The surface this binder covers is mostly one helix of the target, flanked by loops on either side and the start of a strand. Greasy side chains sit toward one end of the helix, while arginine, glutamine and several acidic residues take over toward the other. The target is a polymerase nucleotidyl transferase domain-containing protein from Cyanobacteriota. The structures and binding effects described here are computed, not measured, and could be wrong.

Target sequence: MPPSLHKGGHKVHTPHTEQIRSDLVSAAPPSSIRERLAALRPDVLELAHRHGASNLRVYGSIATGLEHESSDLDLLVDLSPEHSLLGVISLRQDLEDLLGCSVDVTEETSLHPLIRDEILGQAVVL

Starting binder sequence: MSRLVYVLATLTYPSRKREKTETGIAKAEVDENDNIIAFISNGPVPIEYDPEKGLVIKKGYRTIRVDRYRILN

The predicted pose of the binder on its target:
């Protein structure tokens, strides 16, 4: 069957163009959740403070570097004593609109005691 | 004449992946018969009636259902 087309000399590049690929990772143009979060950080903090949330920290897959395109953004916050349920729900929804991903907002005091130290240990201040 | 109260409320709201249901304490405005008319979140947010969903809050493109509430003393 078939003609086989011989390409004359295969090319096996030895492994690395040293200039760009082996030493350096440049940011890809498509914005990741991490990149959007960094770019929009002032807006995120403003939304949070408007709804009575402070001390925002990231945990979960974004904090540990295991995120993928459909990952949730997990935020740990302190809530003022005057916060409202609707305010927290609105904050989650406003952040989802801003960041284009699912967002969970959890109060530090609501963490299960068995996982609290682990989550606090991985959390990264926003 | 309405008044401000705290309620224990159960709300169901859209998230990007699914609906979520959450119960918690919220500040609200009720009428003279203790019917809820608004939640307070940076000012009053009116509660409306939807024929299919019941009591709802509309916020932007999203609808939050007020599944139930109980006035706290």
């Amino acid at each position: 069957m078939p003609p086989s087309l011989h390409k004359g000399g295969h090319k096996v590049h030895t492994p690395h163009t040293e200039q760009i690929r082996s030493d350096l990772v440049s940011a890809a143009p498509p914005s990741s959740i991490r990149e959007r979060l960094a770019a929009l950080r002032p807006d995120v903090l403003e939304l949070a403070h408007r709804h009575g949330a402070s001390n925002l920290r990231v945990y979960g897959s974004i904090a540990t570097g295991l995120e993928h395109e459909s990952s949730d953004l997990d935020l740990l916050v302190d809530l003022s004593p005057e916060h409202s349920l609707l305010g927290v729900i609105s904050l989650r929804q406003d952040l989802e609109d801003l960041l284009g991903c699912s967002v969970d907002v959890t109060e530090e005091t609501s963490l299960h005691p068995l996982i609290r130290d682990e989550i606090l240990g991985q959390a990264v201040v926003l | 004449m309405s008044r401000l109260v705290y309620v224990l409320a159960t709300l169901t709201y859209p998230s990007r992946k699914r609906e979520k249901t959450e119960t918690g304490i919220a500040k609200a405005e009720v009428d003279e018969n203790d019917n809820i008319i608004a939640f307070i979140s940076n000012g009053p947010v009116p509660i409306e009636y939807d024929p299919e969903k019941g009591l709802v809050i509309k916020k932007g493109y999203r609808t939050i259902r007020v599944d139930r509430y109980r006035i706290l003393n």

The target helix presents L85, L86 and I89 as its greasy patch, then R92, Q93, D94, E96 and D97 as its polar, charged stretch. Nearby loops add S70, D72, G100, C101 and S102, and D104 lies on a strand. The binder, a 73-residue minibinder, meets this surface mainly with β-strands. Its L11, V45 and I57 cover the greasy patch. Its E22 pairs with the target's R92, K17 with D72, K20 with D104, and R62 with D97. Each candidate below changes one binder residue in the best design so far.

## Candidate 1: S15D

The binder's S15 sits in a loop, where it hydrogen-bonds to the target's E96. The substitution puts an acid in its place. If we introduce S15D, what we will see is, by prediction, looser binding, so the starting design stays the best so far. The modelled D15 lies near E96, and the two negative charges probably repel. The neighboring R16 also loses its backbone hydrogen bond to E96 and its packing there, and Y13 no longer packs on the target's Q93.

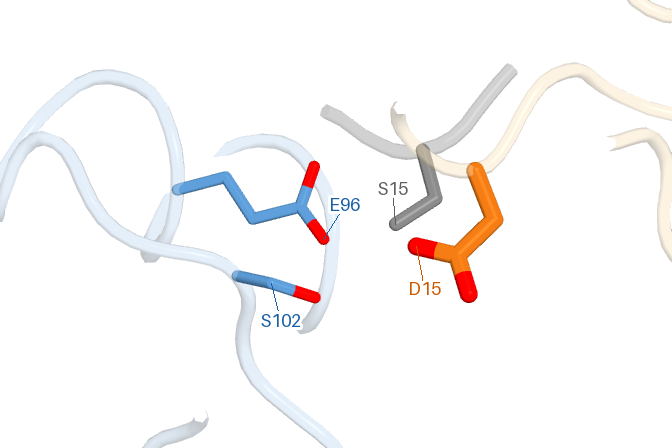
S15D on the binder, with the old side chain in gray, the new one in orange and the target's E96 and S102 in blue. The close-ups each come from a single predicted structure, whose polar contacts are dashed; the discussion ignores those that don't recur across predictions.

## Candidate 2: S15R

The same loop position now receives a long, positively charged side chain. S15 is still the residue being replaced, with its hydrogen bond to the target's E96. S15R, when placed in the best design so far, is predicted to shift binding to the target unfavorably, and it is not kept. The new contacts look attractive on paper: R15 forms salt bridges with E96 and D104 and a hydrogen bond to the backbone of V103. Yet R16 loses its backbone hydrogen bond to E96, and K17 loses its hydrogen bond to the backbone of S70 and its packing on S102. One inference is that fitting the large side chain disturbs neighbors that were already well placed.

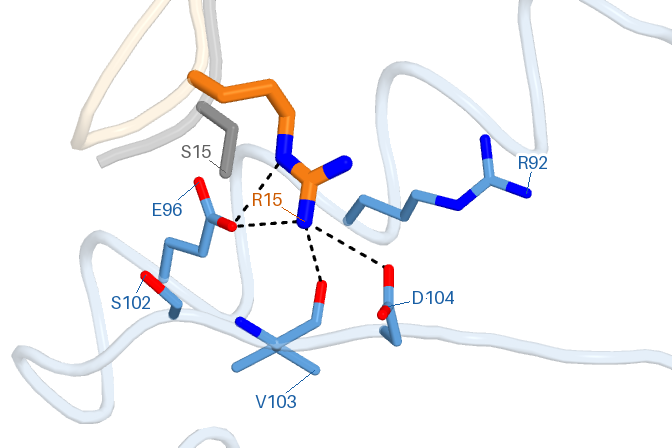
S15R on the binder, with the target's R92, E96, S102, V103 and D104.

## Candidate 3: I40V

I40 lies on a strand at the edge of the interface, where its contact with the target's S84 is slight. Valine is a little smaller and just as greasy. With I40V, the overall complex seems, in the prediction, just as tightly bound, and the best design so far is unchanged. V40 keeps the same light contact with S84. A side chain that does so little at the interface probably has little to lose when trimmed.

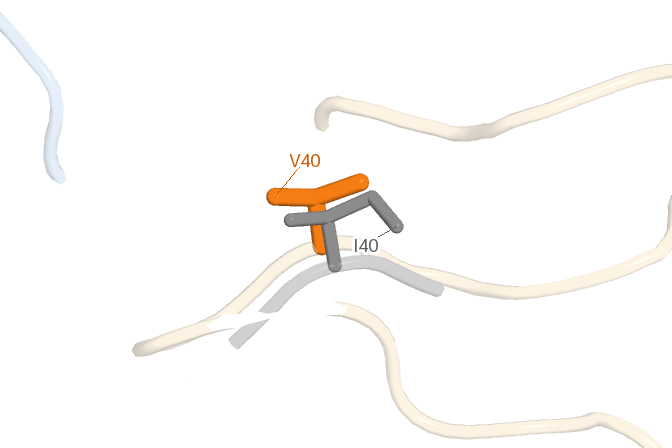
I40V on the binder, where no target residue is close enough to be drawn.

## Candidate 4: K59R

K59 sits on a strand facing the target helix and packs on S90. The substitution keeps the positive charge but changes the group that carries it. Bearing the K59R substitution, the binder is predicted to bind the target more strongly, and K59R is carried forward into the best design so far. R59 still packs on S90, and it now hydrogen-bonds to S90 and Q93 and forms a salt bridge with D94. Arginine can make several polar contacts at once, which likely suits this stretch of the helix, where polar and acidic side chains stand close together.

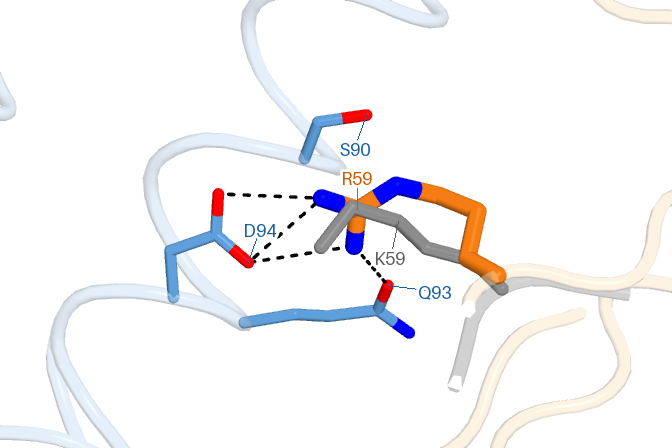
K59R on the binder, with the target's S90, Q93 and D94.

## Candidate 5: R59L

The newly installed R59, with its links to the target's S90, Q93 and D94, is replaced by a greasy side chain. This binder carrying R59L is predicted to underperform the best design so far in binding the target, so R59 stays. L59 has only a glancing contact with the target's L86, and all of the arginine's polar contacts are gone. Elsewhere, the binder's K20 picks up a salt bridge with D104, but that evidently does not make up the difference in the prediction. Leucine has no charge to offer D94, which is the likely reason for the loss.

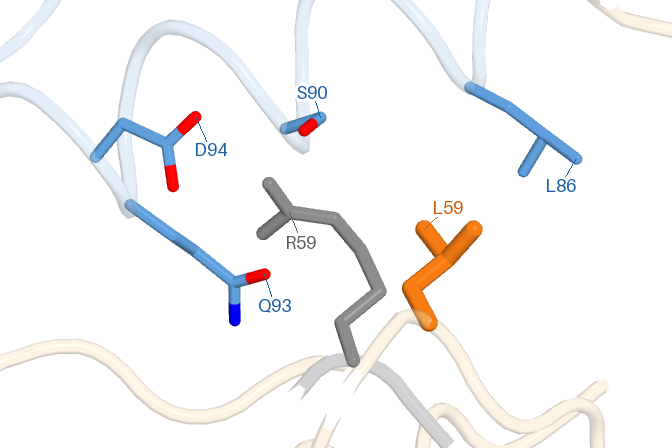
R59L on the binder, with the target's L86, S90, Q93 and D94.

## Candidate 6: E22W

E22 is on a strand above the target helix. It packs on L85 and forms a salt bridge with R92, so it bridges the greasy and charged parts of the surface. The substitution swaps this acid for a large aromatic side chain. The E22W variant's engagement with the target likely fades, and by a wide margin in the prediction; E22 is retained. W22 packs on L85 and V88, so greasy contact is actually gained, but the charge pairing with R92 disappears. On the loop, K17 loses its salt bridge with D72 and its hydrogen bond to the backbone of S70, and R16 loses one to the backbone of G100. The lost acid and the bulk of tryptophan may both contribute.

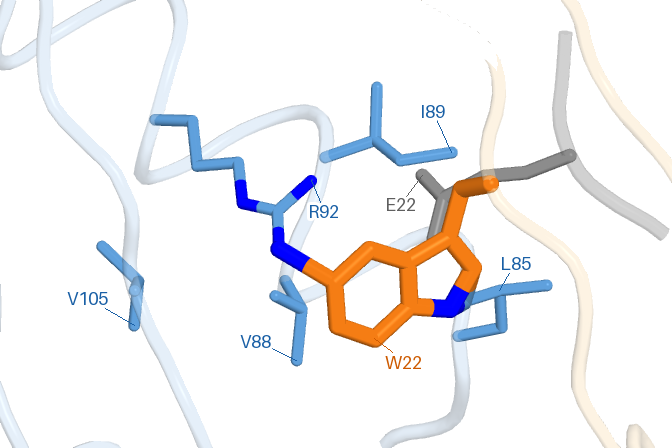
E22W on the binder, with the target's L85, V88, I89, R92 and V105.

## Candidate 7: R16L

R16 reaches over the target's loop, packing on E96, G100, C101 and S102. Its side chain hydrogen-bonds to the backbone of G100, and its own backbone hydrogen-bonds to E96. If we introduce R16L, what we will see is, by prediction, steady binding, and the best design so far remains as it was. L16 keeps the backbone hydrogen bond and still packs on E96, G100 and C101. The side chain's charge therefore seems to matter little here, perhaps because the backbone and the packing do most of the work.

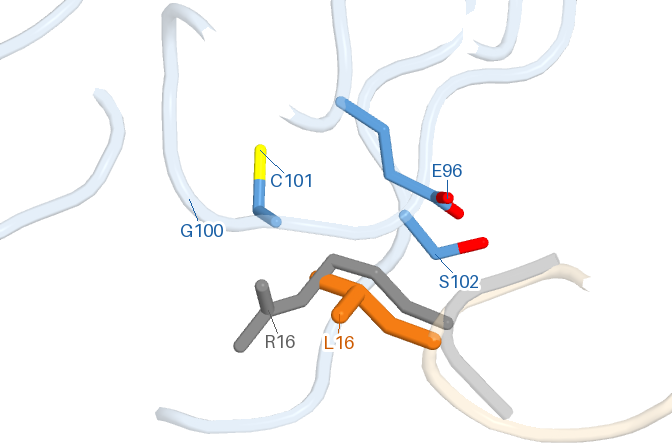
R16L on the binder, with the target's E96, G100, C101 and S102.

## Candidate 8: R59V

Attention returns to R59, which holds the target's S90, Q93 and D94 through hydrogen bonds, packing and a salt bridge. Valine is short, branched and uncharged. R59V, when placed in the best design so far, is predicted to shift binding to the target unfavorably, and it is set aside. V59 makes only a light contact with S90. It is too short to replace the arginine's reach and has no charge to pair with D94, which plausibly accounts for the result.

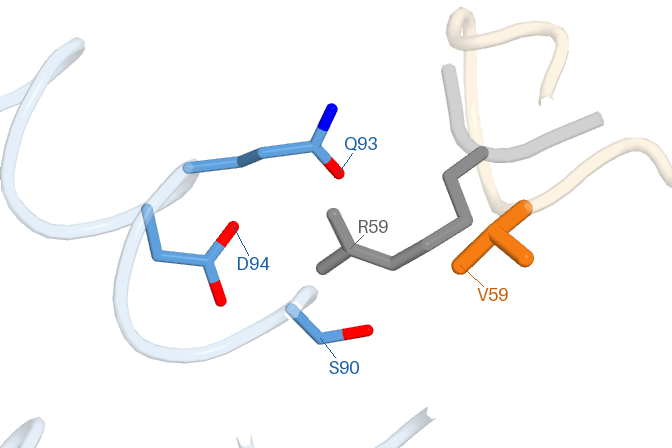
R59V on the binder, with the target's S90, Q93 and D94.

## Candidate 9: L11V

L11 is on the first strand and packs on two greasy residues of the target helix, L85 and I89. Valine keeps the greasy character but shortens the side chain. With L11V, the overall complex seems, in the prediction, more loosely bound, and L11 stays in place. V11 still packs on L85 but no longer on I89, and the neighboring E22 loses its own packing on L85. The likely cause is simple: the smaller side chain fills less of the greasy patch.

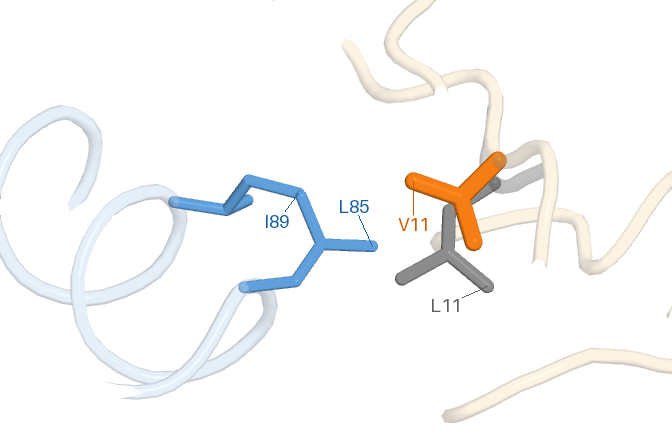
L11V on the binder, with the target's L85 and I89.

## Candidate 10: E22K

E22, which packs on the target's L85 and pairs with R92, is now replaced by a side chain of opposite charge. Bearing the E22K substitution, the binder is predicted to bind the target less strongly, so the best design so far keeps its glutamate. K22 packs on L85, V88 and I89, and A26 gains packing on L85. But the salt bridge with R92 is gone, and the binder's K20 now lies close to R92, positive beside positive. As with tryptophan at this position, extra packing does not appear to repay the loss of the acid.

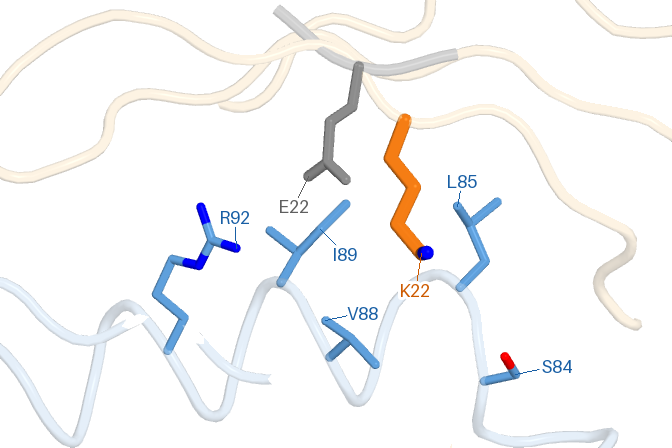
E22K on the binder, with the target's S84, L85, V88, I89 and R92.

## Candidate 11: R59Y

This substitution puts an aromatic side chain with a hydroxyl group where R59 contacts the target's S90, Q93 and D94. This binder carrying R59Y is predicted to underperform the best design so far in binding the target by a large margin, and R59 is kept. Y59 still packs on S90, but the model shows no hydrogen bond or salt bridge from it. K20 regains a salt bridge with D104, again without rescuing the prediction. Tyrosine is large and can hydrogen-bond, but it lacks the positive charge that pairs with D94, which probably explains at least part of the drop.

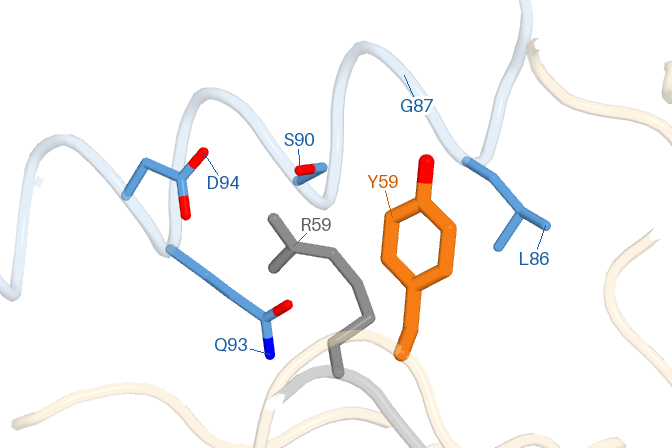
R59Y on the binder, with the target's L86, G87, S90, Q93 and D94.

## Candidate 12: N42G

N42 is in a loop near the rim, and its contact with the target's R50 is faint. Glycine removes the side chain altogether. The N42G variant's engagement with the target likely remains steady, and the substitution is not adopted. G42 makes no lasting contact with the target. Since asparagine contributed so little, its absence is unsurprising.

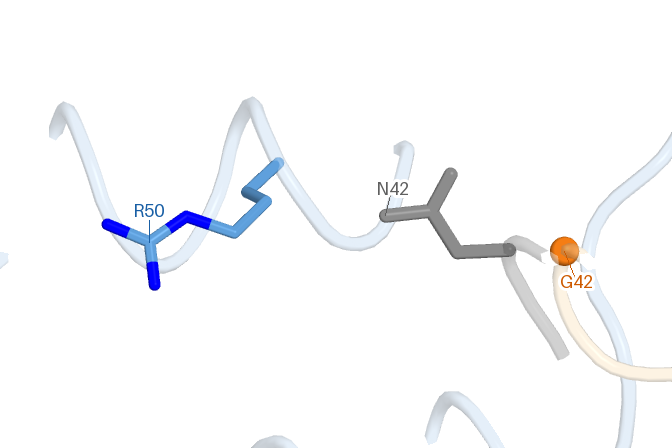
N42G on the binder, with the target's R50.

## Candidate 13: R62Y

R62, on the final strand, packs on Q93, hydrogen-bonds to that residue's backbone and forms a salt bridge with D97. The substitution trades its charge for an aromatic ring and a hydroxyl. If we introduce R62Y, what we will see is, by prediction, steady binding, and R62 remains. Y62 keeps the hydrogen bond to the backbone of Q93, packs on Q93 and D97, and replaces the salt bridge with a hydrogen bond to D97. These substitute contacts probably balance the lost charge pair, which the tyrosine at position 59 could not do.

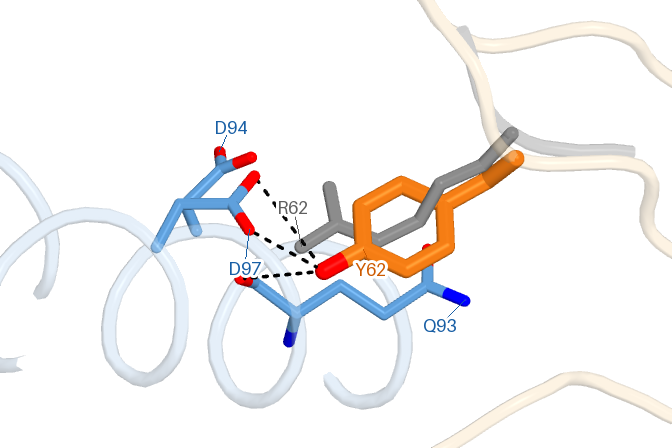
R62Y on the binder, with the target's Q93, D94 and D97.

## Candidate 14: S41Q

S41 lies in a loop and packs on the target's L86. Glutamine is longer and has more hydrogen-bonding capacity. S41Q, when placed in the best design so far, is predicted to leave binding to the target where it was, so S41 is kept. Q41 hydrogen-bonds to S84 and to the backbone of G87, and packs on G87, but it gives up the contact with L86. The new polar contacts may simply offset the lost packing.

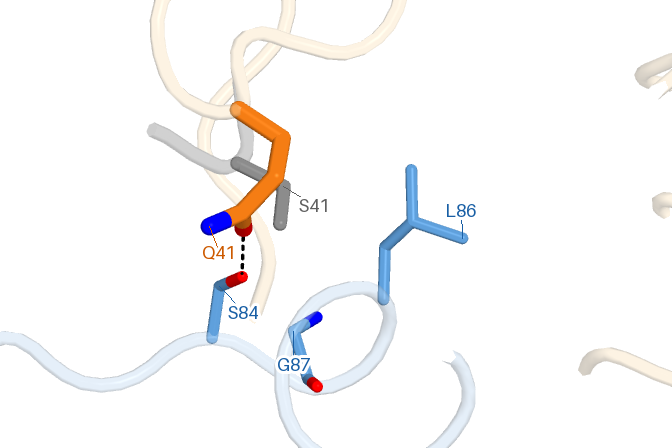
S41Q on the binder, with the target's S84, L86 and G87.

## Candidate 15: R16M

R16 is tested with another uncharged side chain, this one long and flexible. The arginine packs along E96, G100, C101 and S102 and hydrogen-bonds to the backbone of G100. With R16M, the overall complex seems, in the prediction, just as tightly bound, and the best design so far does not change. M16 packs on G100, C101 and S102, and the backbone hydrogen bond to E96 persists. This agrees with the leucine result: a side chain that can cover the loop appears sufficient.

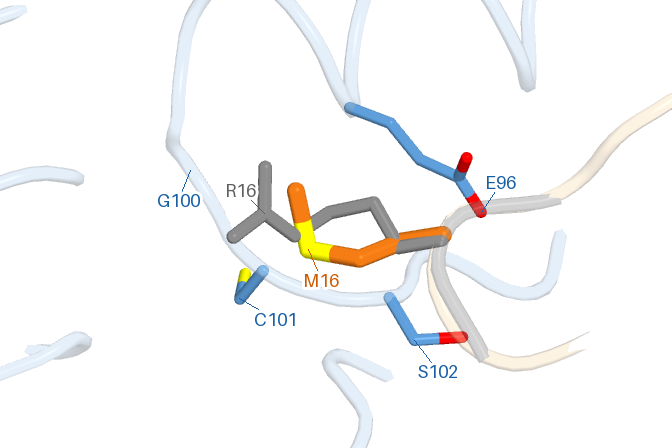
R16M on the binder, with the target's E96, G100, C101 and S102.

## Candidate 16: L11M

L11 again packs on the target's L85 and I89. Methionine stays greasy but is unbranched and more flexible. Bearing the L11M substitution, the binder is predicted to bind the target more strongly, and L11M joins K59R in the best design so far. M11 packs on the same two residues, L85 and I89, so the contacts themselves do not explain the gain. Methionine's flexibility may let it settle better against the helix, but that is only a tentative reading.

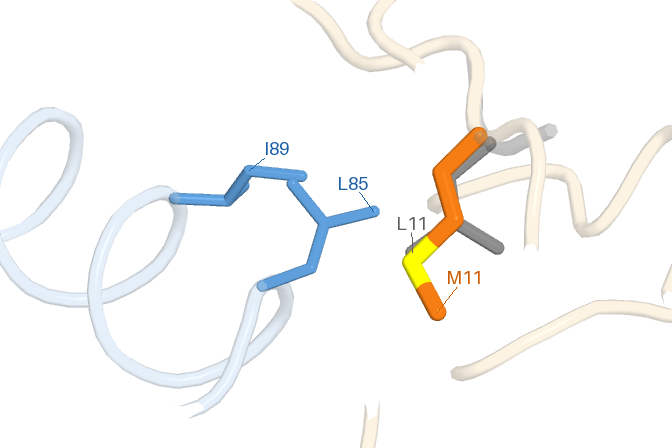
L11M on the binder, with the target's L85 and I89.

## Candidate 17: A26Y

A26 is a small residue on a strand, lightly touching the target's S84 and L85. Tyrosine adds a great deal of bulk. This binder carrying A26Y is predicted to underperform the best design so far in binding the target, and heavily so; A26 stays. The model cannot place Y26 with confidence, so its contacts cannot be described. The space beside A26 may be too tight for a large ring.

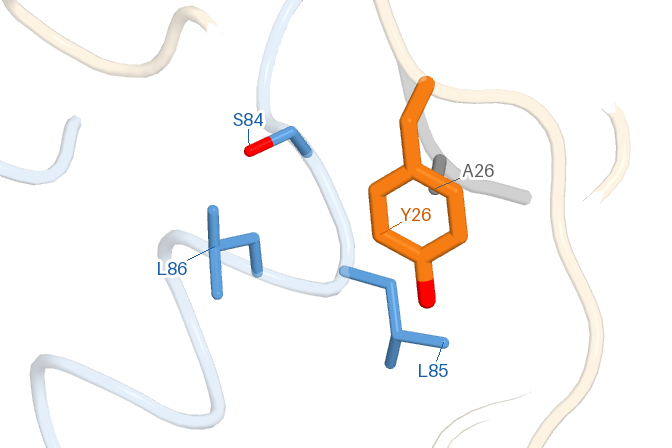
A26Y on the binder, with the target's S84, L85 and L86.

## Candidate 18: F39A

F39 is on a strand near the target's L86 but hardly meets it. Alanine strips away the aromatic ring. The F39A variant's engagement with the target likely remains steady, and the substitution is not carried forward. A39 packs on L86, small as it is. The large ring was evidently adding little at the interface.

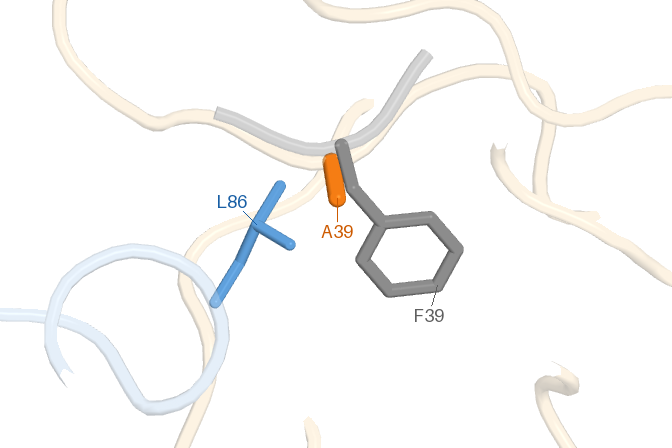
F39A on the binder, with the target's L86.

## Candidate 19: P14Y

P14 is on the first strand, and its backbone hydrogen-bonds to the target's Q93. If we introduce P14Y, what we will see is, by prediction, steady binding, and P14 is kept. Y14 preserves that backbone hydrogen bond. Around it, R16 shifts: it gains a salt bridge with D72 and packing on V103 and D104, but leaves G100 and C101, while K17 loses its hydrogen bond to the backbone of S70. These gains and losses may roughly cancel.

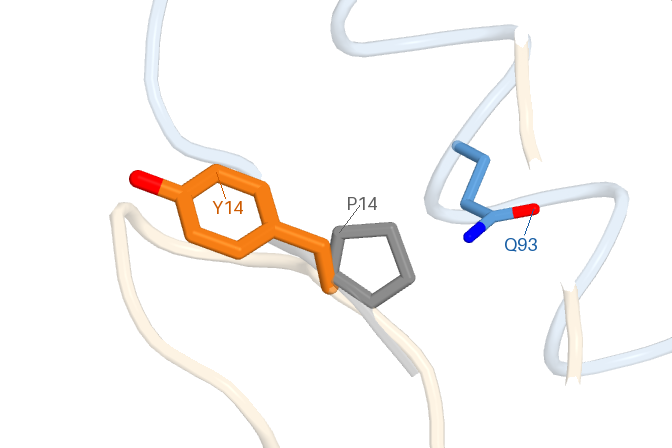
P14Y on the binder, with the target's Q93.

## The best design overall

The best design carries two substitutions, K59R and L11M, and is predicted to bind the target far more strongly than the starting design.

Final binder sequence: MSRLVYVLATMTYPSRKREKTETGIAKAEVDENDNIIAFISNGPVPIEYDPEKGLVIKRGYRTIRVDRYRILN

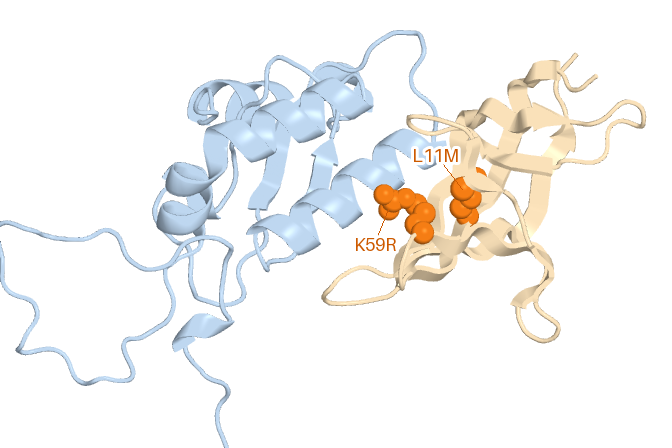
The whole final complex, with the target in pale blue, the binder in pale orange and the side chains that differ from the start as orange spheres.

## What this target wants from a binder

The predictions favor a binder that matches the helix's two characters. Over the greasy patch of L85 and I89, position 11 wants a long, greasy side chain: methionine is predicted to do better than leucine, and the shorter valine worse than leucine. Position 26, close to the same patch, favors something small, since tyrosine there is strongly disfavored.

Over the charged stretch, position 59 carries much of the interface. Arginine, reaching S90, Q93 and D94, is favored over lysine, leucine, valine and tyrosine, so both the positive charge and the way arginine presents it seem to count. Position 22 favors an acid opposite the target's R92; neither tryptophan nor lysine makes up for losing it, even with added packing. Position 15 favors the small, neutral serine beside E96. An acid there faces like charge, and an arginine coincides with lost contacts from its neighbors despite forming salt bridges of its own.

Other positions look more forgiving, at least for the substitutions tried. Position 16 accepts leucine or methionine while its backbone holds E96, and position 62 accepts tyrosine, which still reaches Q93 and D97. Single changes at positions 14, 39, 40, 41 and 42 also leave the predicted binding about level.

The broader lesson is to weigh what a substitution costs as well as what it adds. New contacts are predicted to help little when they displace a well-matched charge pair or unsettle neighboring residues.